The target is a DUF1223 domain-containing protein from Aliiroseovarius.

Target sequence: MRAVLPLILICAAWFGASTATAQQRPVTVVELFTSQGCSSCPPADALLGKLAEYDDILPLALHVDYWDYIGWKDTFANAANTKRQKAYAYGFGTRSIYTPQMVIGGIDQVVGSHAVKVMDLIHRQQAKPQRVVLLTTRVGNGGQRLRIERMTHLGLPAQMLVQIVRFLPRAQVDISRGENAGLSITSTNVVTDIQSVGVWDGMEAVEFELPSPIAPDGQASAIILQAARKGGYPGEILAAIKVE

Starting nanobody, numbered sequentially along the chain: QVQLVESGGGLVQAGGSLRLSCAVSGRISSDISAGWFRQAPGKEREFVATIFWDDGMTLYADSVKGRFTISRDTAKNMVFLQMNSLKIEDTALYYCAVRDKEKRSEEDVGSRITYWGQGTQVTVSS

Predicted starting complex, target first:
């Protein structure tokens, strides 16, 4: 005779604080340095928009401020984006910057309109083994905590920057003057801010409290874990995830 | 105020070289860029090259990459444009420019102002 198991009452469930650990799908980061005042940039802006259709690619538009004096002030231009582009140039060992420029995974650069080369570099990044994992846990009151863990014994950089990137998913601007006069430009994932959360040495798992809210209304966010090169310049992006 | 004086323009045969100089006087911040622009007759002013004052990072128009080199001497407040392999289409009035931030109130809204020289003529003959 089979014994029937008694029904277990659910009363004990009210004692548990529910924490949920979410592992978002890792994304390959593509950073396009661009400008509304750059006549060769529209094809790269369009390519960036097509890349956003892939759920494993995070394309980001970083508007530089060094074209603003040529008849059109870029509405998204930010000196911080120009500083970031210069920091990449130092890491690449170059003395010149340009638009349109794509930086893929923090380590490869290409003219941003060269679609075949861009896709080849993305695929090379995606073929690399994952060395770290980024985990978010919802906490009480809608806040989030970020946990960073090593996945393998493969080597990691001595220092890695933990960064929140905030961006406008879609923005449209009608250009009335300058080299692009008469164009209506739709921009994808326009970066508005990059905030340093902390530094990780890759030894022990670490946790960071994320700001609440993580982004202003109408903006999205992502976490980027990025190597700090010798001299503090940005290097390889080890992991990135979108965060809500 | 900031004043810019160009020199070094002239007539040169195609394939030749020319070096432009720009003397920068007046108060400048550490966060400036200096550069060269050009205007051919009947055309709009176009960008040629920029150098950032604090770190020496450079930026070039595609039409001059590999042929022109911008440089600066921060001790003498000078900006230079070395023009090699000159072409007829390089014929223009060349302007020195300095872009500096404009001091404003304590609001976070800042803009930049551009100072222009009077220009120096470069004529490339066949």
């Amino acid at each position: 005779m089979r014994a029937v198991l008694p029904l277990i009452l659910i009363c004990a469930a009210w004692f548990g604080a529910s924490t949920a650990t979410a592992q978002q799908r890792p994304v390959t980061v593509v950073e396009l340095f661009t400008s509304q005042g750059c006549s060769s940039c529209p094809p790269a802006d369009a390519l960036l928009g097509k890349l956003a259709e892939y759920d494993d690619i995070l394309p980001l538009a970083l508007h530089v401020d060094y074209w603003d004096y040529i008849g059109w002030k870029d509405t998204f231009a930010n000196a911080a984006n120009t500083k970031r582009q210069k920091a990449y140039a130092y890491g690449f060992g170059t003395r010149s910057i340009y638009t349109p420029q794509m930086v893929i995974g923090g380590i490869d650069q290409v003219v941003g309109s060269h679609a075949v080369k861009v896709m080849d570099l993305i695929h090379r990044q995606q073929a690399k083994p994952q060395r770290v994992v980024l985990l978010t846990t919802r906490v009480g009151n809608g806040g989030q905590r970020l946990r960073i863990e090593r996945m393998t014994h493969l080597g990691l950089p001595a220092q890695m920057l933990v960064q929140i990137v905030r961006f406008l998913p879609r923005a449209q601007v009608d250009i009335s003057r300058g080299e692009n006069a008469g164009l209506s430009i739709t921009s994808t994932n326009v970066v508005t801010d990059i905030q340093s959360v902390g530094v990780w040495d890759g030894m022990e798992a670490v946790e960071f409290e994320l700001p609440s809210p993580i982004a202003p209304d109408g903006q999205a966010s992502a976490i980027i874990l990025q190597a700090a090169r010798k001299g503090g310049y940005p290097g390889e992006i080890l992991a990135a995830i979108k965060v809500e | 105020q900031v004043q810019l004086v160009e020199s070094g323009g002239g007539l040169v045969q195609a394939g030749g070289s020319l070096r432009l100089s720009c003397a920068v006087s007046g108060r400048i911040s550490s966060d400036i860029s200096a550069g060269w622009f050009r205007q051919a007759p009947g055309k709009e002013r176009e960008f040629v090259a920029t150098i950032f004052w604090d770190d020496g990072m450079t930026l070039y128009a595609d039409s001059v990459k590999g042929r022109f080199t911008i440089s600066r001497d921060t001790a003498k407040n000078m900006v230079f444009l070395q023009m090699n392999s000159l072409k007829i289409e390089d014929t223009a009035l060349y302007y020195c420019a300095v872009r500096d931030k404009e001091k404003r109130s304590e609001e976070d809204v800042g803009s930049r102002i551009t100072y222009w020289g009077q220009g120096t003529q470069v004529t490339v003959s066949s």

All structures and binding effects here are computational predictions, with no experimental measurements behind them.

The first step makes two mutations in the binder's CDR2 loop, F52Y and L59F. Phe52 rests against the target's Tyr66, Lys86 and Ile97, and Leu59 against its Tyr66, Trp67 and Ile97. The modelled interaction is essentially unchanged, so the starting design remains the incumbent, the design each step builds on and is compared with. Phe59 keeps the leucine's partners, Tyr52 holds on to only Lys86, and the binder's Asp55 gains a hydrogen bond to the target's Tyr90. Both sites seem to tolerate these rings, although opposing effects could be cancelling.

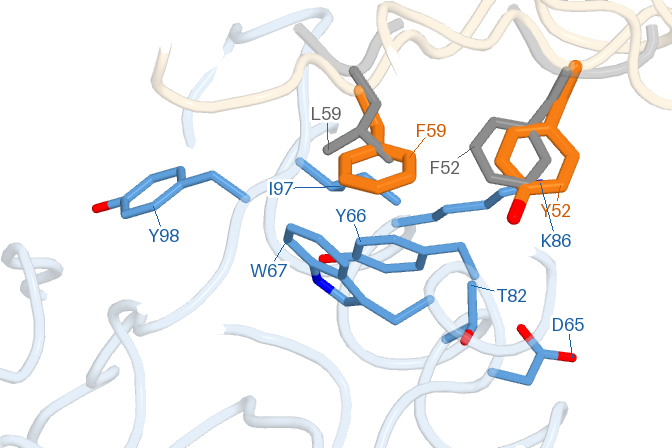
F52Y and L59F, with old side chains in gray, new ones in orange and target residues, including Tyr66, Trp67, Lys86 and Ile97, in blue. The close-ups each come from a single predicted structure, whose polar contacts are dashed; the text follows the consensus of the predictions, so the two can differ.

Next is R99I in CDR3, where the binder's arginine lies against the target's Tyr69. The modelled interaction gets stronger, and this design becomes the incumbent. Ile99 touches the same tyrosine, while the binder's Thr50 loses its hydrogen bond to it. A compact hydrophobic side chain may suit the aromatic ring better than a long, charged one that is costly to take out of water.

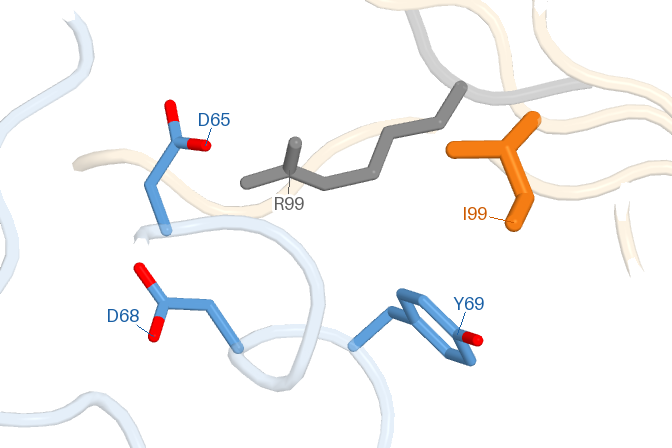
R99I beside the target's Asp65, Asp68 and Tyr69.

D55G removes a CDR2 side chain. In the incumbent, Asp55 forms a salt bridge with the target's Lys86, a hydrogen bond to Tyr90 and a backbone hydrogen bond with Arg95. The result is a much weaker modelled interaction, and the mutation is dropped. Gly55 only grazes Tyr90, and a new contact between the binder's Phe52 and the target's Thr82 does not compensate. Losing the charge pair is a likely cause, and glycine may also loosen the loop.

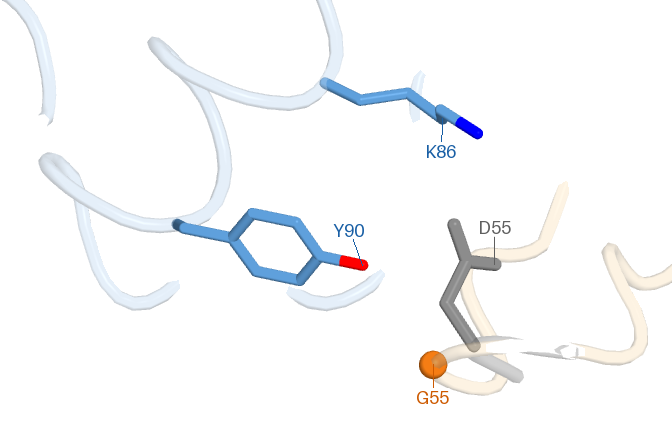
D55G with the target's Lys86 and Tyr90.

The following step combines F52W with S111R. Phe52 sits against the target's Tyr66, Lys86 and Ile97, while Ser111, in CDR3, has no lasting contact with the target. Together they make the modelled interaction stronger, and both are carried forward. Trp52 meets the same residues as before, and Arg111 makes no consistent contact either. The larger indole ring may cover this patch more fully, but neither mutation is tested alone, so the gain belongs to the pair.

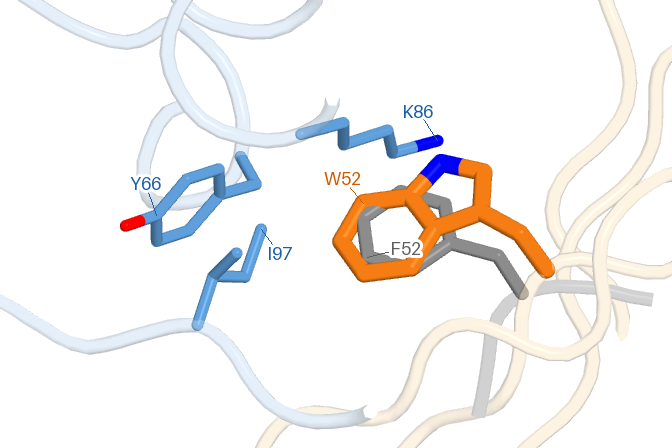
F52W among the target's Tyr66, Lys86 and Ile97.

W52Q then puts a polar amide in place of the ring that lies against the target's Tyr66, Lys86 and Ile97. The modelled interaction weakens sharply, and Trp52 stays. The variant cannot be placed on the target with confidence, so there are no new contacts to read. Since phenylalanine, tyrosine and tryptophan have all been accommodated here, the site probably needs a broad aromatic surface.

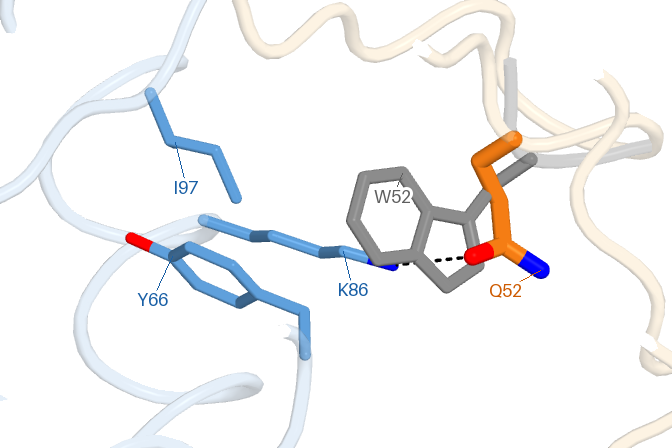
W52Q with the target's Tyr66, Lys86 and Ile97.

In CDR3, R112K exchanges one positive side chain for another. Arg112 leans on the target's Tyr69 and hydrogen-bonds to it. The modelled interaction holds about level, and the incumbent keeps its arginine. Lys112 retains the packing without the hydrogen bond, which suggests that this bond contributes little.

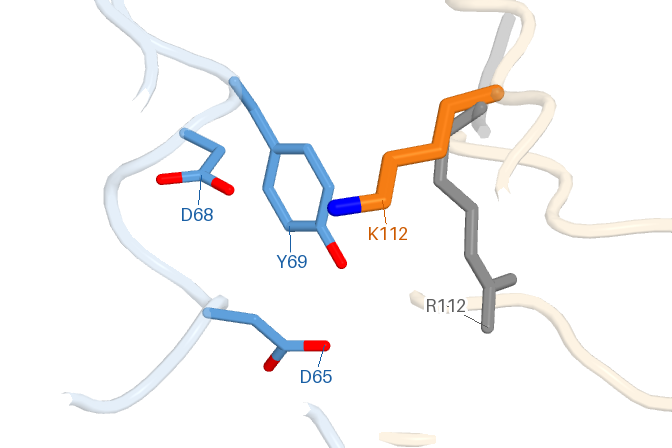
R112K near the target's Asp65, Asp68 and Tyr69.

L59S shrinks the binder leucine that nestles against the target's Tyr66, Trp67 and Ile97. This leaves the modelled interaction far weaker, and the incumbent stands. Ser59 hydrogen-bonds to the backbone of Ile97, but the hydrophobic packing is gone. Elsewhere, the binder's Lys101 gains a salt bridge with the target's Asp65, and Asp55 loses a backbone hydrogen bond with Tyr90. The new polar contacts apparently cannot make up for leaving a greasy patch uncovered.

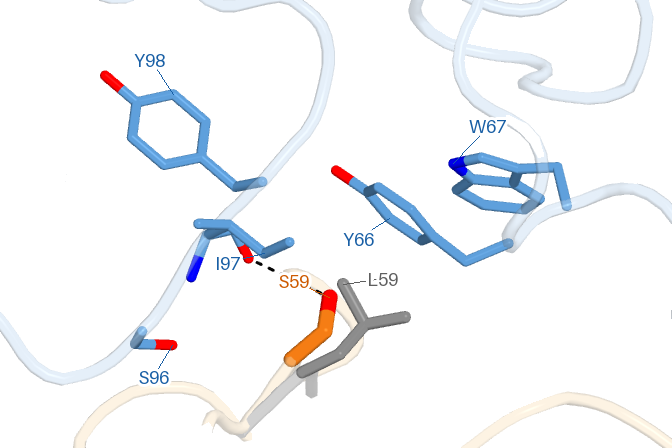
L59S with the target's Tyr66, Trp67 and Ile97.

D55Y and R112V come as a pair. Asp55 has its salt bridge to the target's Lys86 and its backbone hydrogen bond with Tyr90, and Arg112 both touches and hydrogen-bonds to Tyr69. The modelled interaction gets much weaker, so neither is kept. Tyr55 settles against Tyr90 and makes a backbone hydrogen bond with Arg95, while Val112 has no stable partner. The salt bridge from the binder's Lys101 to the target's Asp65 appears again. Losing the charge pair with Lys86 fits the glycine result, but the lost grip on Tyr69 may share the blame.

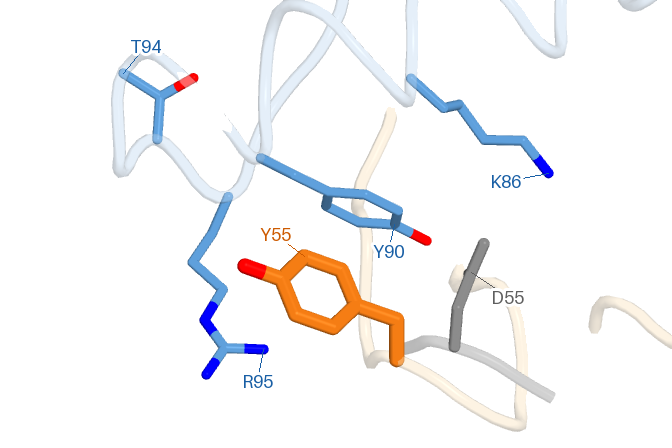
D55Y with the target's Lys86, Tyr90, Thr94 and Arg95.

With D55S, a small hydroxyl side chain replaces the binder carboxylate that pairs with the target's Lys86. The modelled interaction is greatly weakened, and the serine is discarded. No reliable binding geometry emerges. Serine can hydrogen-bond, but it is short and neutral, so it is probably a poor substitute opposite the lysine.

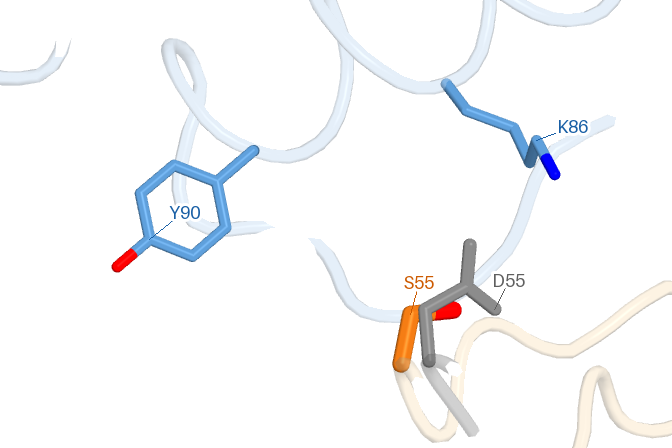
D55S with the target's Lys86 and Tyr90.

D55W brings a large ring to the same position, where the aspartate engages the target's Lys86 and Tyr90. Here the modelled interaction is far weaker than the incumbent's, and Asp55 stays. The binder's placement is again uncertain. Bulk could be a problem, but small replacements also fare badly, so the missing charge is the simpler explanation.

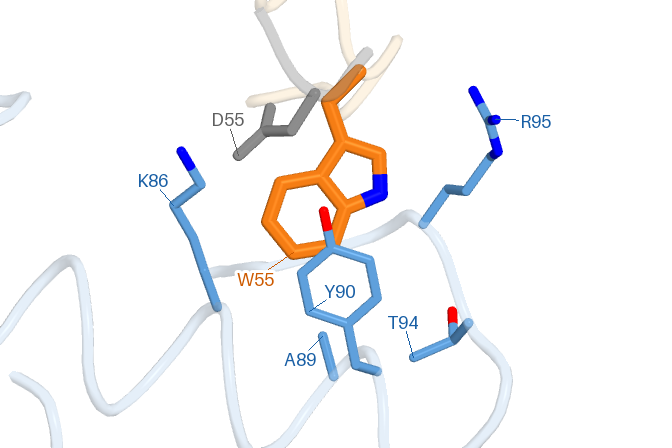
D55W with the target's Lys86, Ala89, Tyr90 and Arg95.

L59M swaps the branched side chain touching the target's Tyr66, Trp67 and Ile97 for an unbranched one of similar size. The modelled interaction gets weaker, and leucine is retained. Met59 reaches only Tyr66, and the binder's framework residue Phe47 loses its contacts with the target's Trp67 and Ile70. Shape seems to matter along with hydrophobicity, as leucine and phenylalanine both span the patch and the more flexible methionine does not.

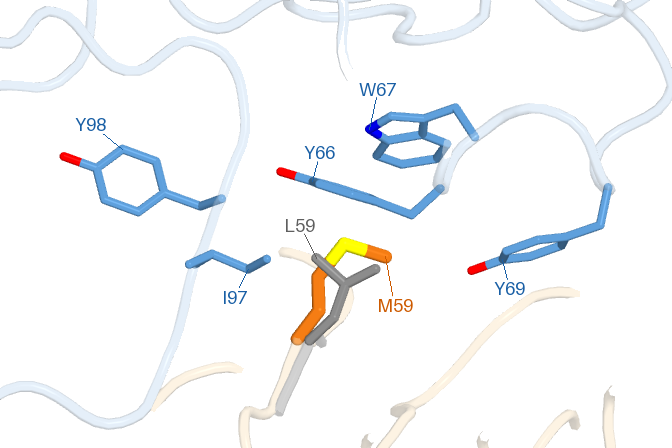
L59M with the target's Tyr66, Trp67 and Ile97.

Another step joins G56M to L59M, both in CDR2. Gly56 just brushes the target's Arg95, and Leu59 covers Tyr66, Trp67 and Ile97. The modelled interaction becomes much weaker, leaving the incumbent in place. Met56 hardly touches Arg95 either, Met59 again meets only Tyr66, and the binder's Phe47 loses Trp67. The drop exceeds that of L59M alone, so G56M appears to add a cost. The contacts do not explain it, though the loop may need a backbone shape that glycine adopts easily.

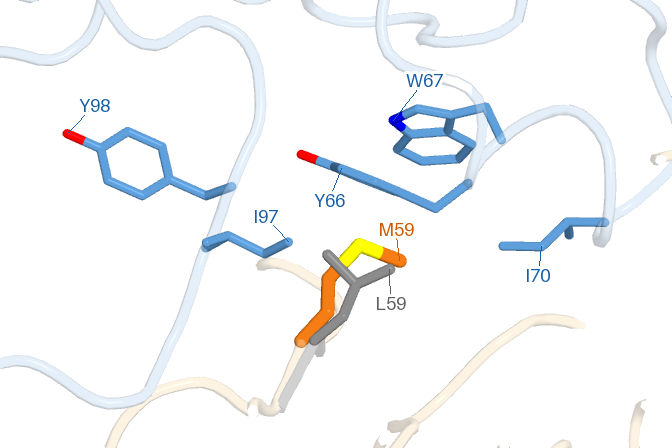
L59M, made together with G56M, beside the target's Tyr66, Trp67, Ile70 and Ile97.

D55N keeps nearly the shape of the aspartate that bonds with the target's Lys86 and Tyr90, but removes its charge. The modelled interaction weakens greatly, and the mutation is set aside. The complex has no dependable predicted arrangement. Because asparagine is such a close mimic, this is the clearest hint that the negative charge itself matters.

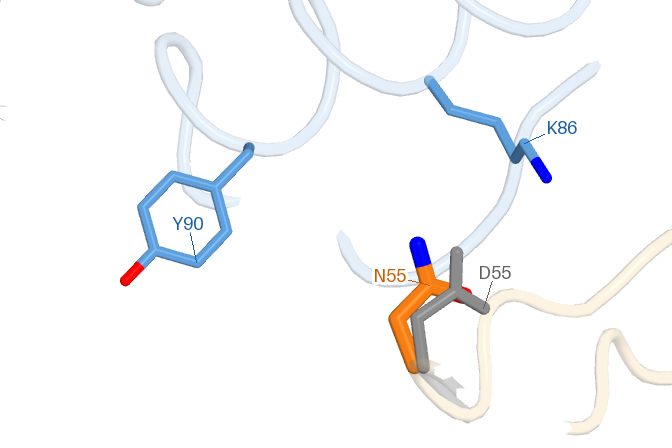
D55N with the target's Lys86 and Tyr90.

T58Q lengthens a polar side chain in CDR2. Thr58 pairs backbone to backbone with the target's Arg95 and Ile97, and also hydrogen-bonds to Ser96 and the Arg95 backbone. The modelled interaction gets stronger, making this the new incumbent. Gln58 preserves the backbone pairing and trades the other hydrogen bonds for packing against Arg95 and Ser96. The binder's Tyr60 now touches Ser96 too. Broader contact along this target loop plausibly outweighs the bonds given up.

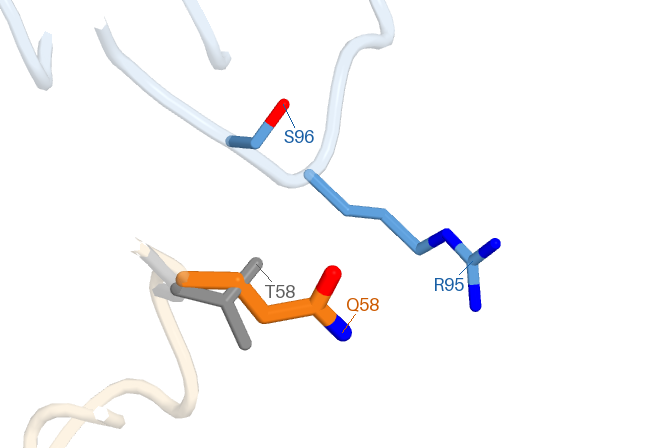
T58Q alongside the target's Arg95 and Ser96.

That design is the best overall. It carries F52W, T58Q, R99I and S111R, its interface is confidently predicted, and its modelled interaction is much stronger than the starting nanobody's.

Final sequence: QVQLVESGGGLVQAGGSLRLSCAVSGRISSDISAGWFRQAPGKEREFVATIWWDDGMQLYADSVKGRFTISRDTAKNMVFLQMNSLKIEDTALYYCAVIDKEKRSEEDVGRRITYWGQGTQVTVSS

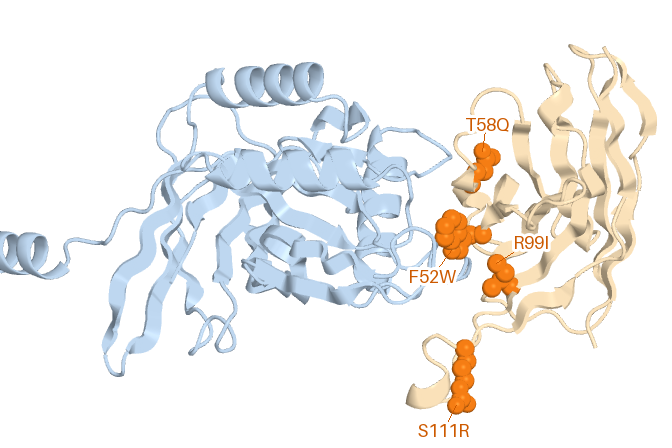
The final complex, with the target in pale blue, the binder in pale orange and the side chains that differ from the start as orange spheres.

The predictions favor an interface carried mainly by CDR2. They call for aspartate at binder position 55, facing the target's Lys86, and an aromatic ring at 52 over Tyr66, Lys86 and Ile97, with tryptophan in the best design. Leucine at 59 covers Tyr66 and Trp67, and phenylalanine appears tolerable there. Glutamine at 58 maintains the backbone pairing with Arg95 and Ile97 while adding surface contact. Met57 and Phe47 of the binder, neither of them varied, supply further hydrophobic packing.

Around the target's Tyr69, the predictions prefer isoleucine to arginine at binder position 99 and accept arginine or lysine at 112. They argue against a neutral residue at 55, glutamine at 52, serine or methionine at 59 and, less certainly, methionine in place of Gly56.